# Designing a minibinder for a Shewanella YqcC family protein

The target is a YqcC family protein from Shewanella.

Target sequence: MPYTSVLLLLNELEHALHRAGLWHSVAPKPQALASTAPFCCDTMSFDAWLQFIFLPRFTALLESGQPLPAMALAPMAEHVWGQQVEFAELISVITRLDDAVNAA

Starting binder: SAEEFDVDFKKNSSGSISLKLTSDEYIVDLVLGDEEIEVKAGGDSVKVDEKNPDIDVIKLSDDKLKKILKSIALNYLNNVVYGLN

The two are predicted to dock like this:
């Protein structure tokens, strides 16, 4: 696996979402998942986007072995959660994920 | 923080998407097309795409706004190229 460190960070992101209490038990409706807005911002929260769009699709991209795109998720995480100390770990994981993806 | 700007979303009849970022200090308009983004701020306009992804050419003094614009632009372009909406 050419992207082992990134894959480990994706796993850590999933765990951080659970620890933050942001893991959803019910998936968005198919129409919400078909949004073309950035981060599906018209149909779901950023944490739902991470869980239902980003994690599964980026994991598949990693497993395909294709070159990784440039990524900047941390600014959005800081916008959404930056004032709330309980999400500092989650923001840290996302920042490290951005750095790892962009360095790959 | 959330109090730095508001984001308003609109799907245009052409199929493009318009976003407006508004704060006390600035208004930034984005028009999200098929494979490019037009960014308008302070009378300036620039197009960003996969070959020219540098949002930093927009002359804004607010570094947080620039980072958010880059985040939005990359997410949208990555959806077009990789299905990472």
């Amino acid at each position: 696996m050419p992207y082992t460190s990134v894959l480990l960070l994706l796993n850590e992101l999933e765990h951080a979402l659970h620890r933050a209490g942001l893991w959803h038990s019910v998936a968005p409706k198919p129409q919400a998942l078909a949004s073309t807005a950035p981060f599906c911002c018209d149909t779901m929260s950023f944490d739902a986007w991470l869980q239902f769009i980003f994690l599964p699709r980026f994991t598949a991209l990693l497993e395909s072995g294709q070159p990784l795109p440039a990524m900047a998720l941390a600014p959005m995480a800081e916008h959404v959660w930056g004032q709330q100390v309980e999400f500092a770990e989650l923001i840290s994981v996302i920042t490290r994920l951005d750095d790892a993806v962009n360095a790959a | 923080s959330a109090e730095e700007f508001d984001v308003d979303f609109k799907k245009n009849s052409s199929g493009s998407i318009s976003l407006k970022l508004t704060s006390d200090e600035y208004i930034v308009d984005l028009v999200l097309g098929d494979e490019e983004i037009e960014v308008k701020a302070g009378g300036d306009s620039v197009k960003v795409d996969e070959k020219n992804p540098d949002i930093d050419v927009i002359k804004l003094s607010d570094d947080k706004l620039k980072k958010i614009l880059k985040s939005i632009a990359l997410n949208y372009l990555n959806n077009v190229v990789y299905g990472l909406n």

Every structure and binding effect described here is computed, not measured.

## Trial 1

The starting binder is the first template. Its Phe5 touches target His79, and its Ile68 touches target Pro75 and His79. What do p.Phe5Tyr and p.Ile68Val do?

Predicted binding hardly changes, so the template stays. Tyr5 adds a backbone hydrogen bond to His79, while the shorter Val68 loses Pro75. The effects may cancel.

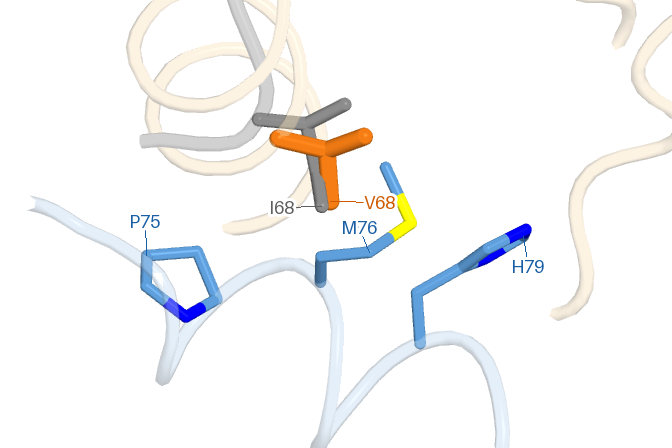
The p.Ile68Val swap near target Pro75, Met76 and His79, with the old side chain gray, the new orange and the target blue. In every panel, a dashed line is a polar contact in that particular model; the text follows the consensus of the predictions, so the two can differ.

## Trial 2

On the binder's helix, Leu74 rests on target Ala70 and Met71, while Asn78 touches target Pro69 and hydrogen-bonds to the Ala70 backbone. How do p.Leu74Arg and p.Asn78Phe fare?

The pair is expected to hurt and is dropped. The model cannot place this binder reliably. Arginine brings charge to a nonpolar patch, and phenylalanine's side chain cannot hydrogen-bond; either could matter.

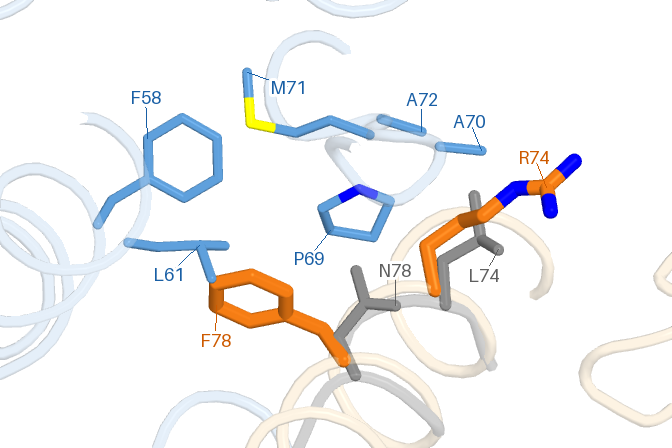
The p.Asn78Phe and p.Leu74Arg swaps near target Pro69, Ala70 and Met71.

## Trial 3

Binder Ala2 has no lasting target contact. Binder Asn75 lies against target Pro38 and Phe39, hydrogen-bonding to the latter's backbone. What follows from p.Ala2Tyr with p.Asn75Leu?

A predicted loss leaves the template unchanged. No dependable arrangement emerges. Leucine may deprive the Phe39 backbone of a polar partner, though Tyr2 could also contribute.

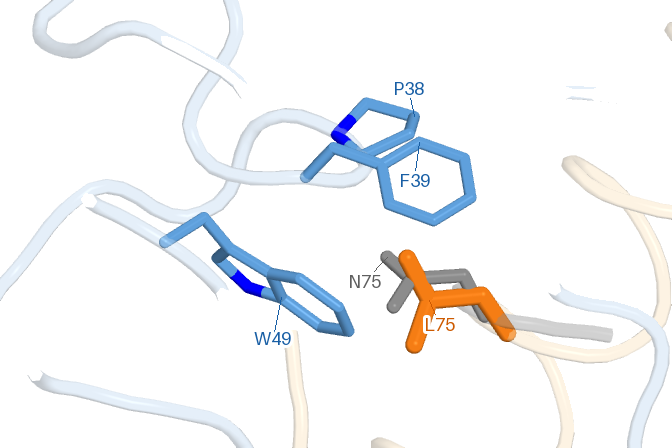
The p.Asn75Leu swap near target Pro38, Phe39 and Trp49.

## Trial 4

Binder Lys67 and Ser71 both touch target Pro75, and Ser71 also meets target Ala72, hydrogen-bonding to its backbone. What about p.Lys67Val with p.Ser71Phe?

This variant is expected to be a much weaker binder and is discarded. Its placement is uncertain. A ring may not fit where serine sits, but the two swaps cannot be separated.

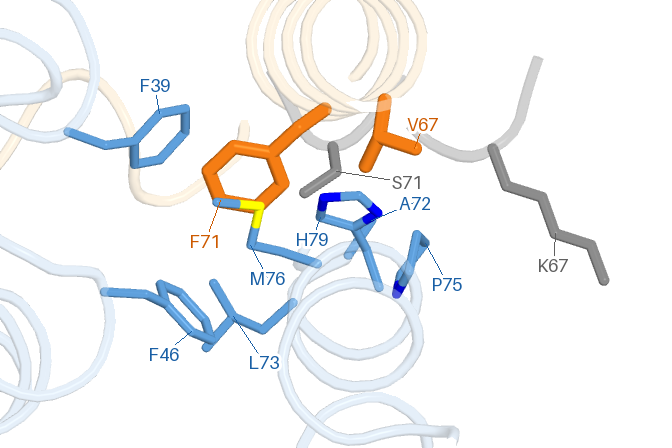
The p.Ser71Phe and p.Lys67Val swaps near target Ala72, Pro75 and Met76.

## Trial 5

What happens with p.Ser71Glu alone, replacing the binder serine that sits against target Ala72 and Pro75?

The swap is predicted to destabilize the complex greatly and is not kept. No reliable binding geometry is found. Glutamate is longer and charged, and cannot donate serine's hydrogen bond. Together with phenylalanine, it suggests a tight site suited to a small donor.

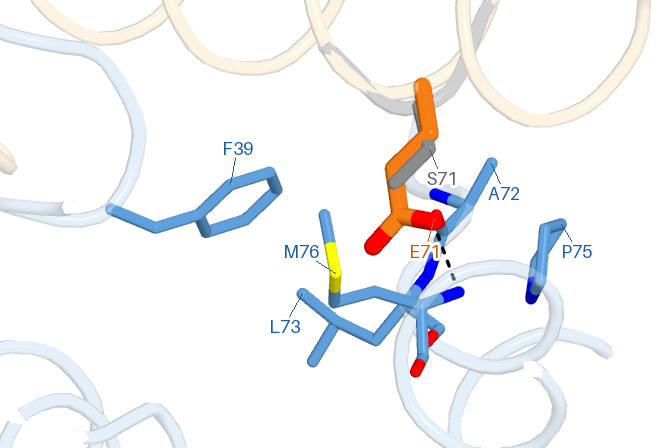
The p.Ser71Glu swap near target Phe39, Ala72 and Pro75.

## Trial 6

Binder Ser1 has no regular target partner, while binder Tyr82 leans on target Pro69. How do p.Ser1Asp and p.Tyr82Glu affect binding?

The prediction is about level, and the template stands. Neither new residue holds a target contact, and binder Asn85 loses its hydrogen bond to the target Ser35 backbone. These contacts appear dispensable here.

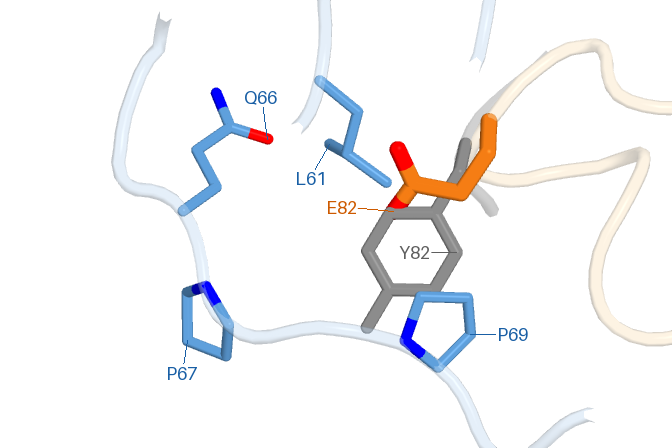
The p.Tyr82Glu swap near target Leu61, Pro67 and Pro69.

## Trial 7

Binder Asn75 contacts target Pro38 and hydrogen-bonds to the target Phe39 backbone. What does p.Asn75Ser do?

Little change is expected, so the swap is not adopted. Ser75 keeps both contacts and the hydrogen bond. Set beside the leucine variant, this suggests that hydrogen bonding matters more here than exact length.

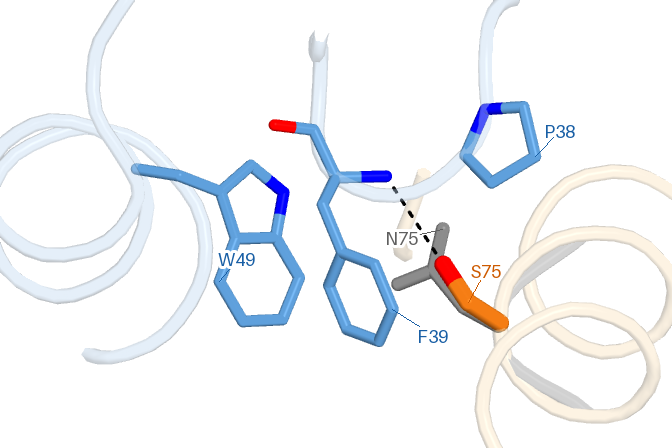
The p.Asn75Ser swap near target Pro38, Phe39 and Trp49.

## Trial 8

Ala2, near the binder's N-terminus, has no settled target contact. What is the effect of p.Ala2Gly?

By the model, binding is about equally likely, and alanine stays. Gly2 finds no partner either, so the lost methyl group probably contributes little.

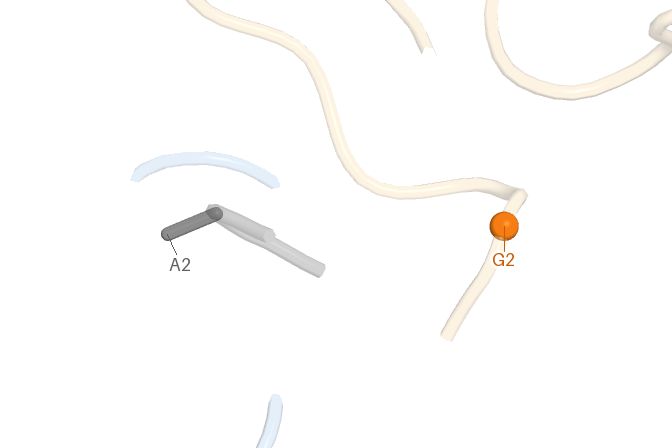
The p.Ala2Gly swap, with the old binder overlaid on the new pose and no target residue close enough to draw.

## Trial 9

Binder Ala2 stays clear of the target, whereas binder Leu74 covers target Ala70 and Met71. What comes of p.Ala2Arg with p.Leu74Ala?

The result is a large predicted loss, and both swaps are dropped. The binder's position becomes uncertain. Alanine plausibly removes useful nonpolar packing, although Arg2 may share the blame.

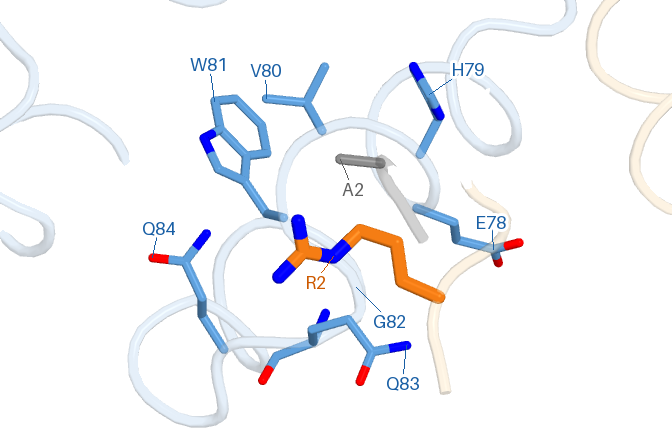
The p.Ala2Arg swap, overlaid on the earlier pose, near target Glu78, His79 and Val80.

## Trial 10

Binder Asn78 touches target Pro69 and hydrogen-bonds to the target Ala70 backbone. How does p.Asn78Tyr compare?

Predicted binding is essentially unchanged, as is the template. Tyr78 lies against Pro69 and Ala70, perhaps replacing the hydrogen bond with packing. Since a ring is tolerated, Arg74 becomes the likelier culprit in trial 2.

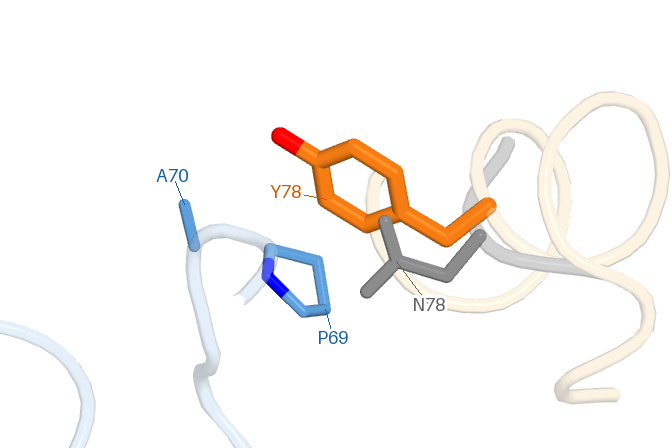
The p.Asn78Tyr swap beside target Pro69 and Ala70.

## Trial 11

What does p.Ala2Pro do at this binder loop position, which lacks a consistent target contact?

It is expected to help, and the variant becomes the template. Pro2 makes no lasting contact either, so contacts do not explain the gain. Proline may stiffen the terminus.

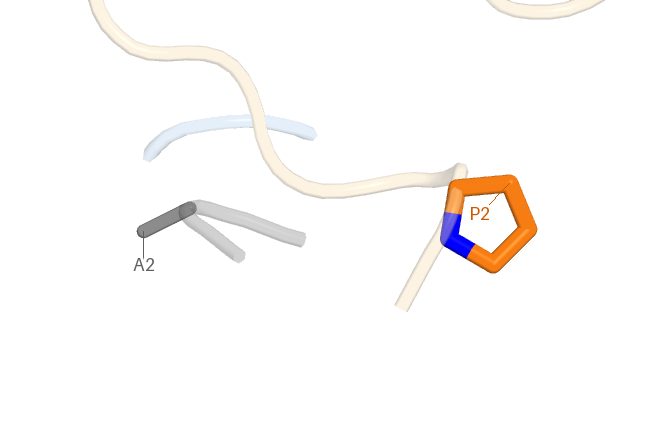
The p.Ala2Pro swap, with the old binder overlaid on the new pose and no target residue close enough to draw.

## Trial 12

Ile72, on the binder's helix, presses against target Pro38. What follows from p.Ile72Thr?

The variant is far less likely to bind, by the model, so isoleucine stays. No trustworthy placement emerges. Threonine is also branched but smaller and polar, suggesting that Pro38 needs nonpolar cover here.

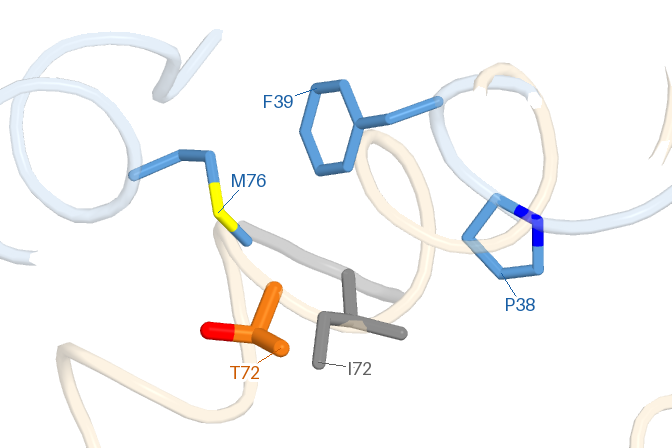
The p.Ile72Thr swap, overlaid on the earlier pose, near target Pro38, Phe39 and Met76.

## Trial 13

Leu19, on a binder strand, touches target Pro38, and binder Ile68 touches target Pro75 and His79. How do p.Leu19Met and p.Ile68Leu fare?

They are predicted to stabilize the complex, and both join the template. Met19 keeps Pro38, while Leu68 keeps His79 and trades Pro75 for target Met76. Reshaped nonpolar packing may be responsible, but neither swap can be credited alone.

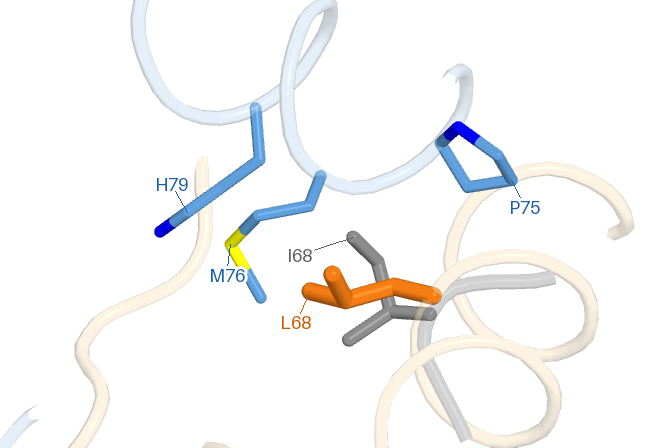
The p.Ile68Leu swap near target Pro75, Met76 and His79.

## Trial 14

Pro53 sits in a binder loop without a stable target contact. What does p.Pro53Phe change?

The predicted effect is negligible, and the template keeps proline. Phe53 also finds no partner, presumably because the loop lies too far from the target.

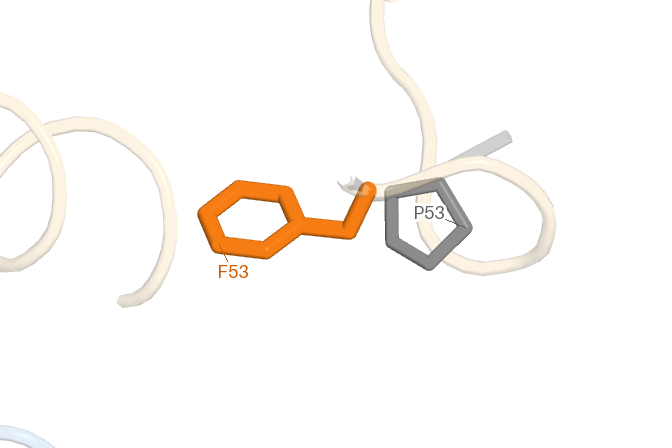
The p.Pro53Phe swap, with no target residue close enough to draw.

## Trial 15

Binder loop residues Glu35 and Asn52 have no persistent target contacts. What happens with p.Glu35Lys and p.Asn52Asp?

A large predicted gain makes this the template. Asp52 meets target Cys41, while Lys35 stays unengaged. Binder Ser1 now hydrogen-bonds to the target Ala104 backbone, and binder Pro2 reaches target Leu68 and Pro69. Binder Phe9, Ile17 and Met19 lose contacts with the target loop spanning Ala37 to Asp42. The altered charges may favor a different seating, though each swap's share is unknown.

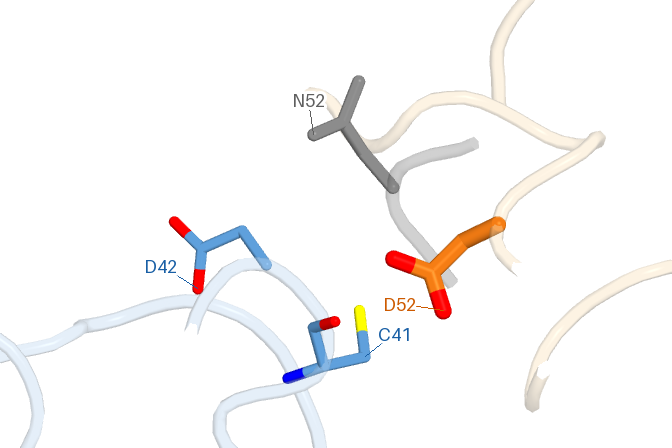
The p.Asn52Asp swap near target Cys41 and Asp42, with the old binder overlaid on the new pose.

## Trial 16

In this template, binder Lys67 touches target Pro75 and binder Leu74 touches target Ala70. What do p.Lys67Leu and p.Leu74Phe do?

They are expected to hurt badly and are rejected. Leu67 keeps Pro75, and Phe74 spans target Ala70, Met71 and Ala72. However, the binder shifts, regaining some strand contacts but losing those its Ser1 and Pro2 just acquired. The wider ring may force this movement, though Leu67 could also be involved.

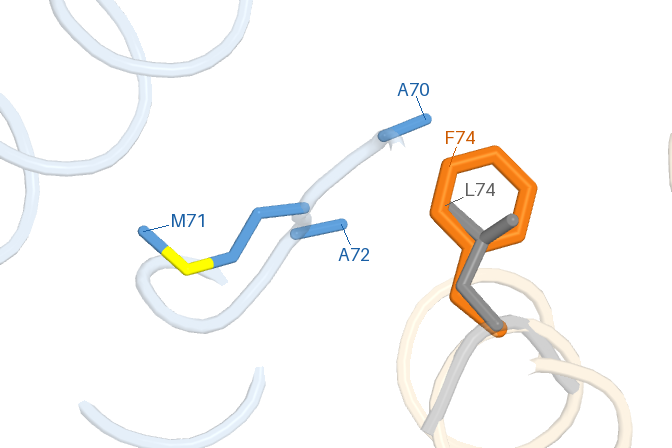
The p.Leu74Phe swap near target Ala70, Met71 and Ala72.

## Trial 17

Binder Pro53 still has no firm target contact. What does p.Pro53Phe do in the present template?

This variant is expected to be a stronger binder, and the swap is kept. Phe53 nestles against target Pro38, Phe39, Cys41 and Met76, and makes a backbone hydrogen bond to target His79. Neighboring binder Asp54 also bonds to His79, giving up target Phe46 and Val80. The rearrangement in trial 15 probably brings this nonpolar patch within reach, which would explain the difference from trial 14.

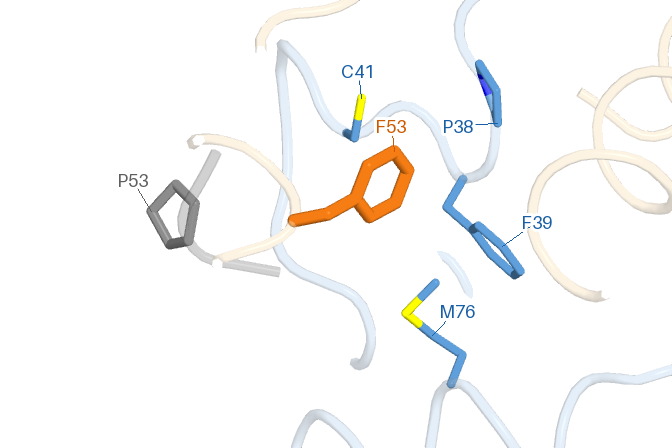
The p.Pro53Phe swap near target Pro38, Phe39, Cys41 and Met76, with the old binder overlaid on the new pose.

## What the target wants from a binder

The best design carries p.Ala2Pro, p.Leu19Met, p.Glu35Lys, p.Asn52Asp, p.Pro53Phe and p.Ile68Leu. It is predicted to bind far better than the start, with a confidently modelled interface.

Final binder: SPEEFDVDFKKNSSGSISMKLTSDEYIVDLVLGDKEIEVKAGGDSVKVDEKDFDIDVIKLSDDKLKKLLKSIALNYLNNVVYGLN

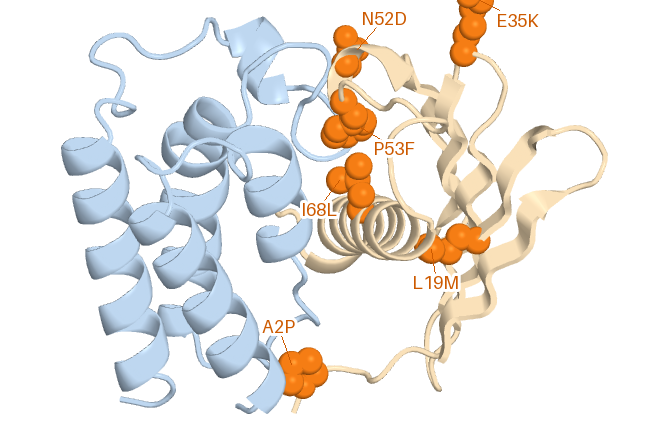
The final complex, with the target pale blue, the binder pale orange and the side chains changed from the start as orange spheres.

The predictions favor nonpolar cover for target Pro38, Phe39 and Met76, supplied by binder Ile72, Leu68 and, once its loop is close, an aromatic residue at 53. They also favor small hydrogen-bonding side chains facing exposed target backbone: binder Ser71 for Ala72, and asparagine or serine at binder position 75 for Phe39. Proline is preferred at binder position 2, and Lys35 with Asp52 is favored as a pair. Binder positions 78 and 82 appear more forgiving.

The predictions argue against bulk or charge at binder position 71 and a smaller, polar residue at 72. Binder Lys67, Leu74 and a polar residue at 75 are also safest retained, although that evidence comes from paired swaps.